Substitutions in an antibody Fv modelled against a bacterial HTH cro/C1-type domain-containing protein

The target is an HTH cro/C1-type domain-containing protein from bacteria, or possibly one domain of it: MLHTEKKSEKVAVCFQVPADKLEDIKRIVACLGGQETDSSTEDWRDSFPERHPGIVLRGLRTRDNLTQSLLAKRTGMLQSHISEMEHGSRPIGKTIAKKFAQVFNTDYKIFL

The starting Fv, numbered sequentially along each chain, is: VH: DVQLQESGPSLVKPSQTLSLTCSVTGDASSIRVLSWIRKFPGNRLEYMGYVNNFGIAGYNPSLKSRISITRDTSKNQYYLDLNSVTTEDTATYYCANERLNYWGQGTLVTVSA VL: DIVLTQSPATLSVTPGNSVSLSCRASQSISNYLHWYQQKSHESPRLLIKYASTLESGIPSRFRGRGRGTRFRLSINSVETEDFGMYFCQQDLTPIETFGGGTKLEIK

Folding the sequences together gives this model.
Amino acid sequence: MLHTEKKSEKVAVCFQVPADKLEDIKRIVACLGGQETDSSTEDWRDSFPERHPGIVLRGLRTRDNLTQSLLAKRTGMLQSHISEMEHGSRPIGKTIAKKFAQVFNTDYKIFL
Amino acid sequence: DVQLQESGPSLVKPSQTLSLTCSVTGDASSIRVLSWIRKFPGNRLEYMGYVNNFGIAGYNPSLKSRISITRDTSKNQYYLDLNSVTTEDTATYYCANERLNYWGQGTLVTVSA
Amino acid sequence: DIVLTQSPATLSVTPGNSVSLSCRASQSISNYLHWYQQKSHESPRLLIKYASTLESGIPSRFRGRGRGTRFRLSINSVETEDFGMYFCQQDLTPIETFGGGTKLEIK
């Protein structure tokens, strides 16, 4: 009979590691019950937190040292809408994506 | 480097419109958002609003129906209009860039009969 | 609105001594707190951005620290040119707000 505590679930994680330590790291992970997956990239992508355009927006804003307030001013948006877009609760439409692309000098499609 | 300078009347009567100009020289293209700030007697600072490269403005809600901020792209000039002024609008008015690290010299506007 | 409360209102100091000025936010503003100096008949001058980053051209005797709701500006070995008003300012949320200021004056 299984213990009633929370079941351990497997998650996929990725790290950058020193190349000369790769085999040692694989052995340690295997000892802890981990499995090296060479299965389709679809499987490990399904285990990752869902990514949305708001993560890209926050990353670029942070890269450029912009507050949400300043980005709102540059684009003519409400700061609350910027916050909602970054959290994923407000979608980024094509018109808005083009404004962000102009601010960040990027392809607007990265926000769609 | 960018230079900002305010200009306009130093005396305005109550109920009139206060109109100021901010002229930008030097690296004018670095101005993506132009802000207006005022300092009251007694050293209180108030952020009034802004206008961006697309001509879109945003305003302090305390001024909402009285304020207009616009720009003339061909002249590198920005304008502040404050309607229906009272003596409470007596202040030194500044324009500044988006990060508030380049400010104009300020212009004192007195509202008095 | 986020209220910034600066203390003390006035600080008297002999040149050569060090001082610390406080700014308290009514709610957390992370590090979105900036410090300005304004001398008589001059425009505000940005000293410190993002709580602790020194603006280019500002002497290293100025130091900012803090995060969340409590922030401090320190001036090591005050010079005669340092006397004037000091303001904190936040831009985390609309509308930007300024503290009431601290006057630094000669003792």

All structures and binding effects described here are computed, and however plausible, none has been measured.

The first step, VH Tyr50→Ile, greatly reduces predicted binding. In the starting design this CDR-H2 tyrosine rests against Lys73, in a helix of the target. The variant cannot be placed reliably, so its contacts are unknown, but a short, branched side chain probably cannot replace the flat ring as a support for the lysine.

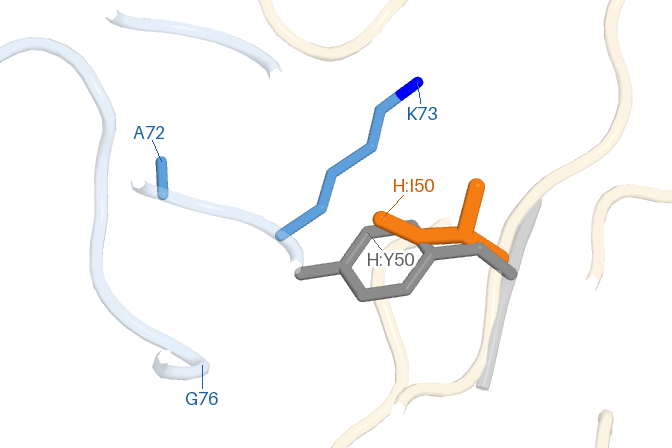
VH Tyr50→Ile overlaid on the earlier pose near target Ala72, Lys73 and Gly76, with the old side chain gray, the new one orange and target residues blue. The close-ups each come from a single predicted structure, whose polar contacts are dashed; only those that persist from model to model count as bonds in the text.

With VH Val33→Met, predicted binding falls sharply. This CDR-H1 valine touches both Lys73 and Arg74 of the target, whereas the methionine variant has no dependable pose. Methionine is also hydrophobic, which suggests that its extra length is the difficulty.

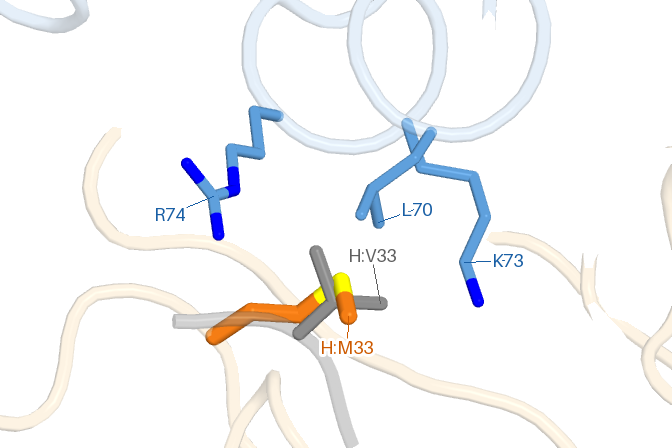
VH Val33→Met beside target Leu70, Lys73 and Arg74.

VH Tyr50→Trp leaves predicted binding essentially unchanged. The indole lies against target Lys73 as the tyrosine ring does, although VH Tyr47 no longer packs on that lysine. An aromatic face appears to be what matters here. The working design keeps its tyrosine.

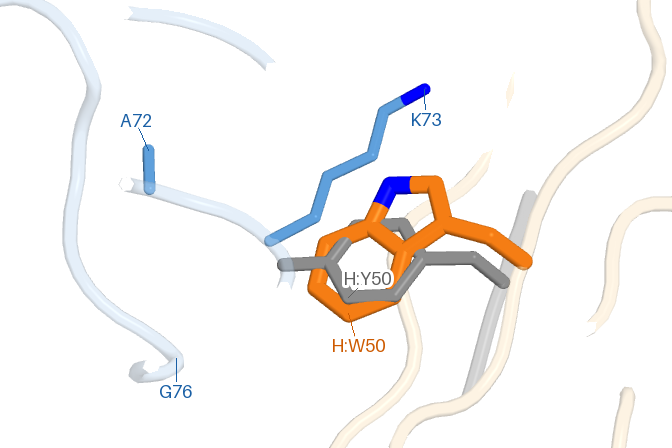
VH Tyr50→Trp beside target Ala72, Lys73 and Gly76.

A large reduction in predicted binding follows VH Val33→Trp. Valine's fit against target Lys73 and Arg74 gives way to a complex that cannot be modelled with confidence. Taken with the methionine result, this implies little spare room at the position.

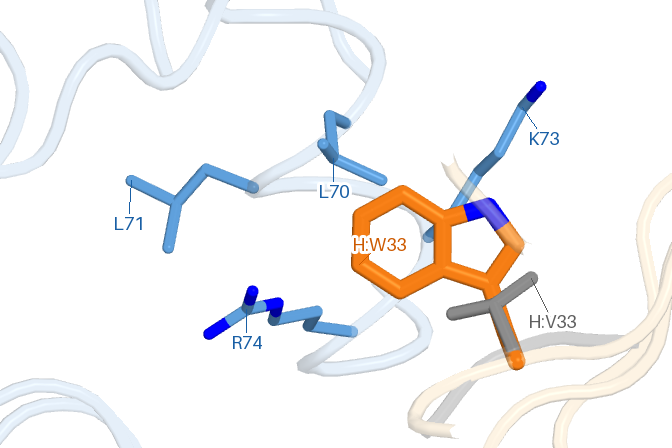
VH Val33→Trp overlaid on the earlier pose near target Leu70, Leu71, Lys73 and Arg74.

For VH Tyr50→Glu, predicted binding is greatly reduced. A carboxylate could in principle pair with target Lys73, but no credible pose emerges. The lysine already has a salt bridge to VL Glu96, and a ring along its aliphatic stem is probably worth more than another acid nearby.

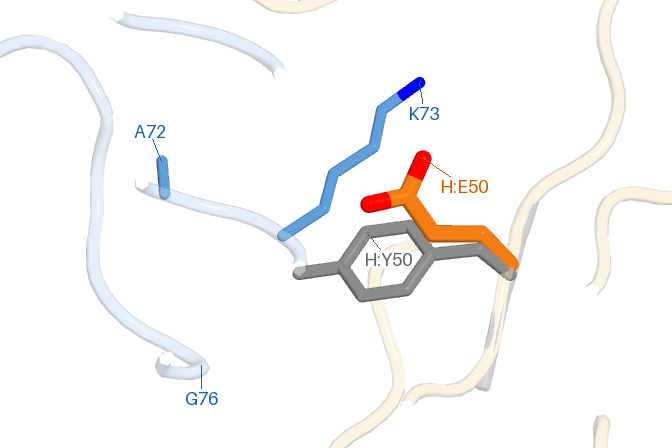
VH Tyr50→Glu overlaid on the earlier pose near target Ala72, Lys73 and Gly76.

VH Ile56→Tyr improves predicted binding. Both residues at this CDR-H2 position pack on Gly76, in a target loop, where the absence of a side chain may suit a flat ring. The clearer changes occur across the interface, in CDR-L3: the backbones of VL Asp91 and Thr93 gain hydrogen bonds to target Ser69, and that of VL Leu92 gains one to Gln79. Meanwhile, VH Tyr47 stops packing on Lys73, and VL Tyr50 loses its hydrogen bond to the target's Asn65 backbone. The benefit may therefore come from a small resettling of the whole Fv. VH Tyr56 enters the working design.

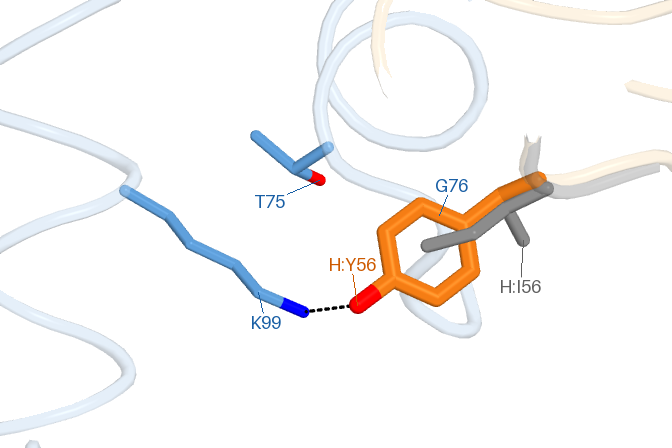
VH Ile56→Tyr beside target Thr75, Gly76 and Lys99.

Predicted binding is reduced by VH Arg99→Tyr. The CDR-H3 arginine packs on target Leu70 and hydrogen-bonds to the Asn65 backbone, while sitting close to the like charge of Arg74. Tyrosine keeps the Leu70 contact and replaces that repulsion with a hydrogen bond to Arg74, but gives up the bond to Asn65. In CDR-L3, VL Asp91 and Leu92 lose their backbone bonds, and VL Pro94 its packing on Ser69. These losses apparently outweigh the relief of charge, and the arginine stays.

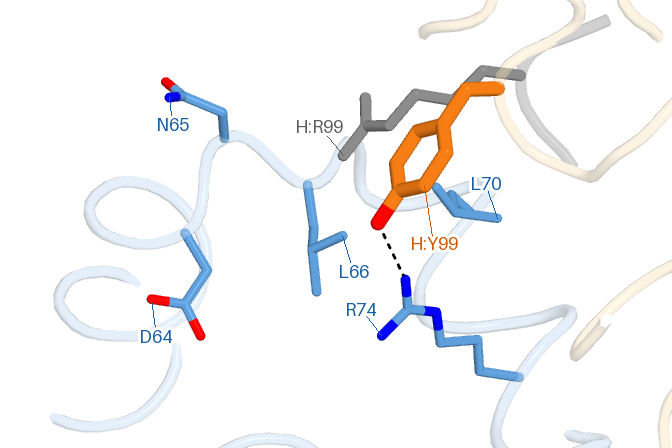
VH Arg99→Tyr beside target Asp64, Asn65, Leu66, Leu70 and Arg74.

VH Phe54→Gln brings a steep reduction in predicted binding. The CDR-H2 phenylalanine lies against Gln102 in a target helix, and without it the pose becomes uncertain. Although two glutamines could hydrogen-bond, a flexible polar side chain seems a poor replacement for the ring's broad packing surface.

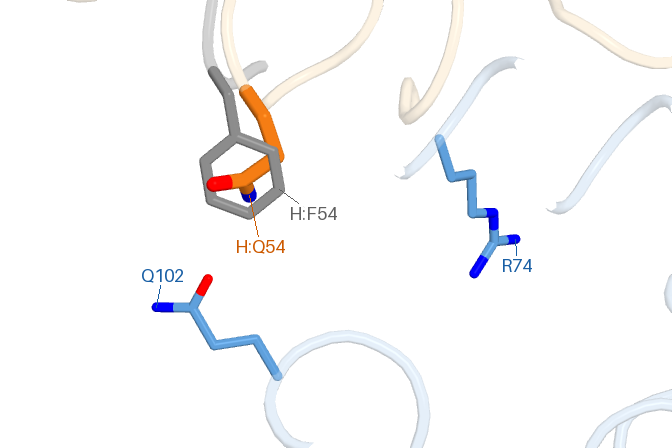
VH Phe54→Gln overlaid on the earlier pose near target Arg74 and Gln102.

With VL Thr93→Ile, predicted binding is reduced. The threonine binds target Ser69 through its backbone, which isoleucine could in principle do too, yet the variant has no trustworthy pose. The contacts do not explain this result, though the hydroxyl or smaller size of threonine may help CDR-L3 hold its shape.

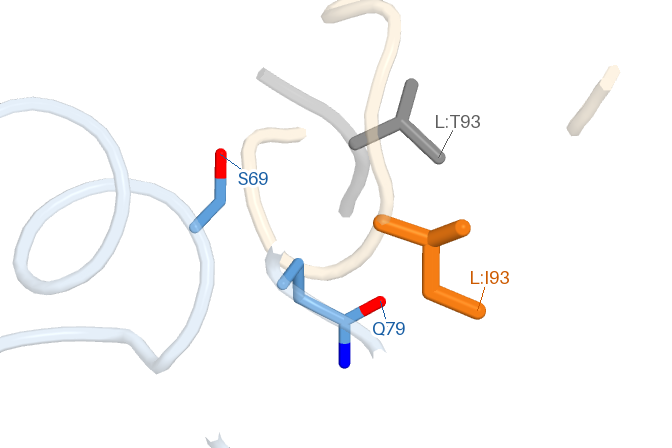
VL Thr93→Ile beside target Ser69 and Gln79.

The next step, VL Pro94→Glu, improves predicted binding. In the working design, proline packs on target Ser69, Lys73 and Gln79, and its backbone hydrogen-bonds to Lys73. Glutamate keeps that bond, adds a backbone bond to Ser69, and packs on Ala72 and Lys73. It forms no salt bridge, so the gain plausibly comes from the main chain, which now has the amide hydrogen that proline lacks. The substitution is carried forward.

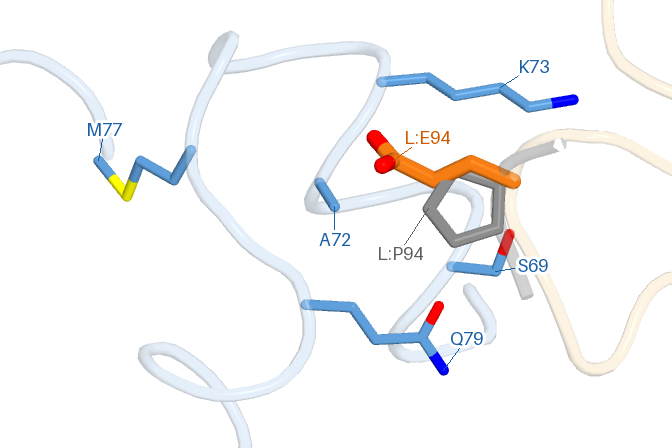
VL Pro94→Glu beside target Ser69, Ala72, Lys73, Met77 and Gln79.

At the same position, VL Glu94→Thr improves predicted binding further. The backbone bonds to target Ser69 and Lys73 persist, as does the packing on Lys73, while side-chain contact shifts from Ala72 to Ser69. Negative charge is thus dispensable, and a compact polar residue may fit more easily while offering the same backbone. Threonine takes its place in the working design.

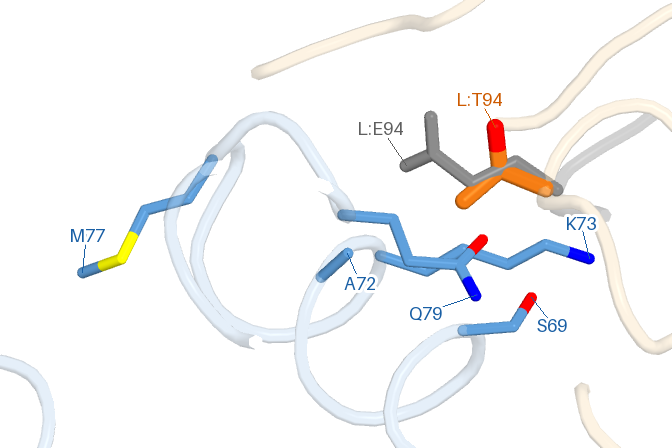
VL Glu94→Thr beside target Ser69, Ala72, Lys73, Met77 and Gln79.

When VH Tyr50→Ile is tried on this updated design, predicted binding is again greatly reduced. The ring against target Lys73 is removed, and no convincing pose remains. The gains made elsewhere evidently do not compensate for its loss.

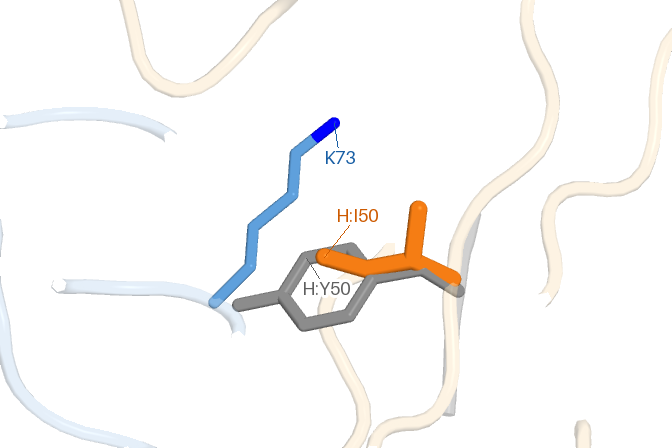
VH Tyr50→Ile overlaid on the earlier pose near target Lys73.

VH Asn52→Phe reduces predicted binding by a wide margin. This CDR-H2 asparagine hydrogen-bonds to the target backbone at Lys73 and Arg74 and also packs on Arg74. The variant's placement is unresolved, but a phenyl ring cannot supply those bonds and probably crowds a site where the chains approach closely.

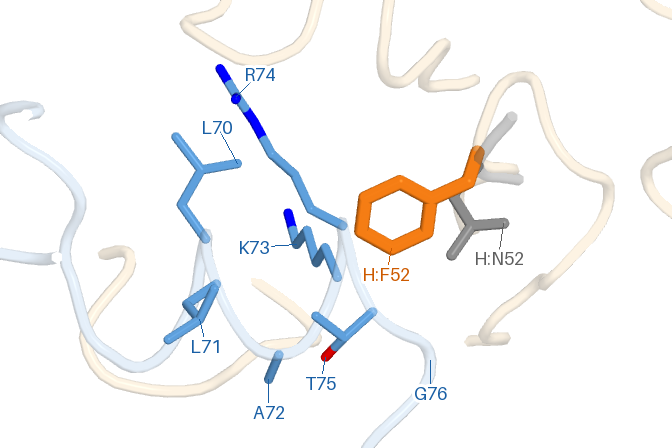
VH Asn52→Phe overlaid on the earlier pose near the target stretch from Leu70 to Gly76.

Predicted binding is about the same after VL Leu92→Asn. Either residue reaches target Gln79 through a backbone hydrogen bond, which may be why such different side chains are tolerated. VL Tyr50 loses its packing on target Thr67 with little apparent cost. Leucine is retained.

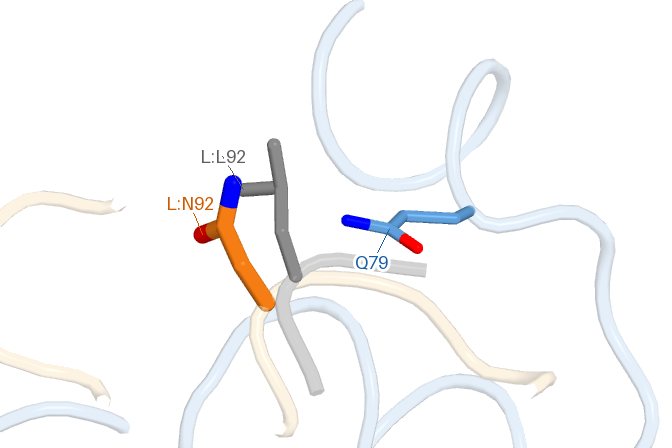
VL Leu92→Asn beside target Gln79.

VH Glu98→Gln causes a large drop in predicted binding. The CDR-H3 glutamate packs on target Leu70 and forms a salt bridge with Arg74, and the glutamine variant cannot be docked with any assurance. Since the two side chains are nearly the same size, the missing charge is the likely cause, particularly as VH Arg32 and Arg99 both lie near the target arginine.

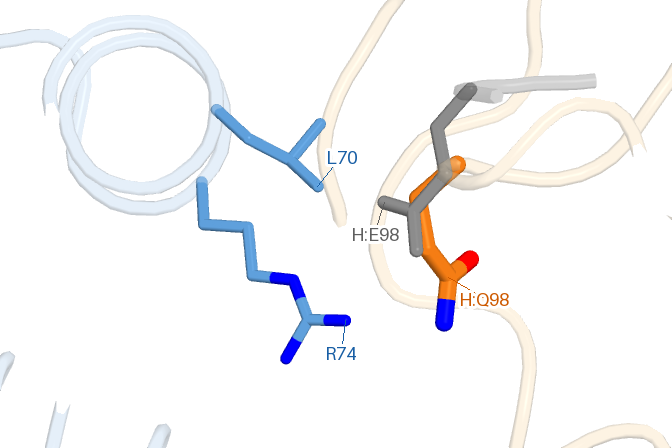
VH Glu98→Gln beside target Leu70 and Arg74.

The best design overall carries VH Ile56→Tyr + VL Pro94→Thr. Its predicted binding is greatly improved over the start, although the modelled interface is only moderately confident. In this model VH Tyr56 also hydrogen-bonds to target Lys99, a contact not seen when the tyrosine first enters.

Its sequence is: VH: DVQLQESGPSLVKPSQTLSLTCSVTGDASSIRVLSWIRKFPGNRLEYMGYVNNFGYAGYNPSLKSRISITRDTSKNQYYLDLNSVTTEDTATYYCANERLNYWGQGTLVTVSA VL: DIVLTQSPATLSVTPGNSVSLSCRASQSISNYLHWYQQKSHESPRLLIKYASTLESGIPSRFRGRGRGTRFRLSINSVETEDFGMYFCQQDLTTIETFGGGTKLEIK

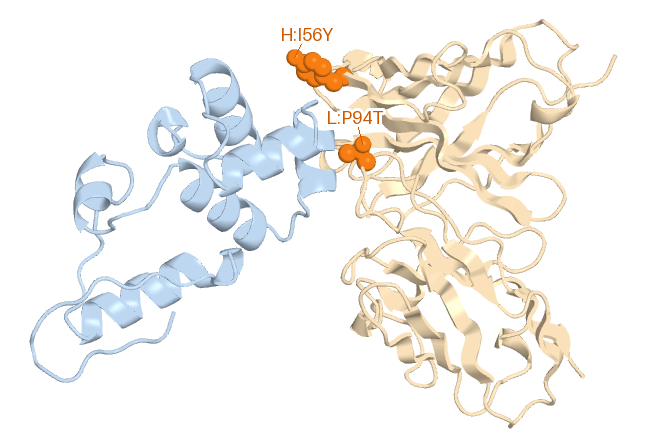
The whole final complex, with the target pale blue, the Fv pale orange and the side chains that differ from the start as orange spheres.

The predictions favor a binder organized around the target's Lys73 and Arg74. Lys73 is best served by an aromatic ring at VH 50, tyrosine or tryptophan, and is also held by VH Tyr47 and VL Glu96, neither of which is varied here. Arg74 calls for a carboxylate at VH 98. Against this pair, the models prefer a small valine at VH 33 and a backbone-binding asparagine at VH 52. Around them, they favor phenylalanine at VH 54 against target Gln102, tyrosine at VH 56 over Gly76, and arginine at VH 99 reaching the Asn65 backbone. Target Ser69 and Gln79 are engaged largely by the CDR-L3 main chain, with threonine preferred at VL 93 and 94 and either leucine or asparagine accepted at VL 92. The changes to avoid, on these predictions, are added bulk at VH 33 or 52, loss of the ring at VH 50 or 54, neutralizing VH Glu98, tyrosine at VH 99, isoleucine at VL 93 and a return to proline at VL 94.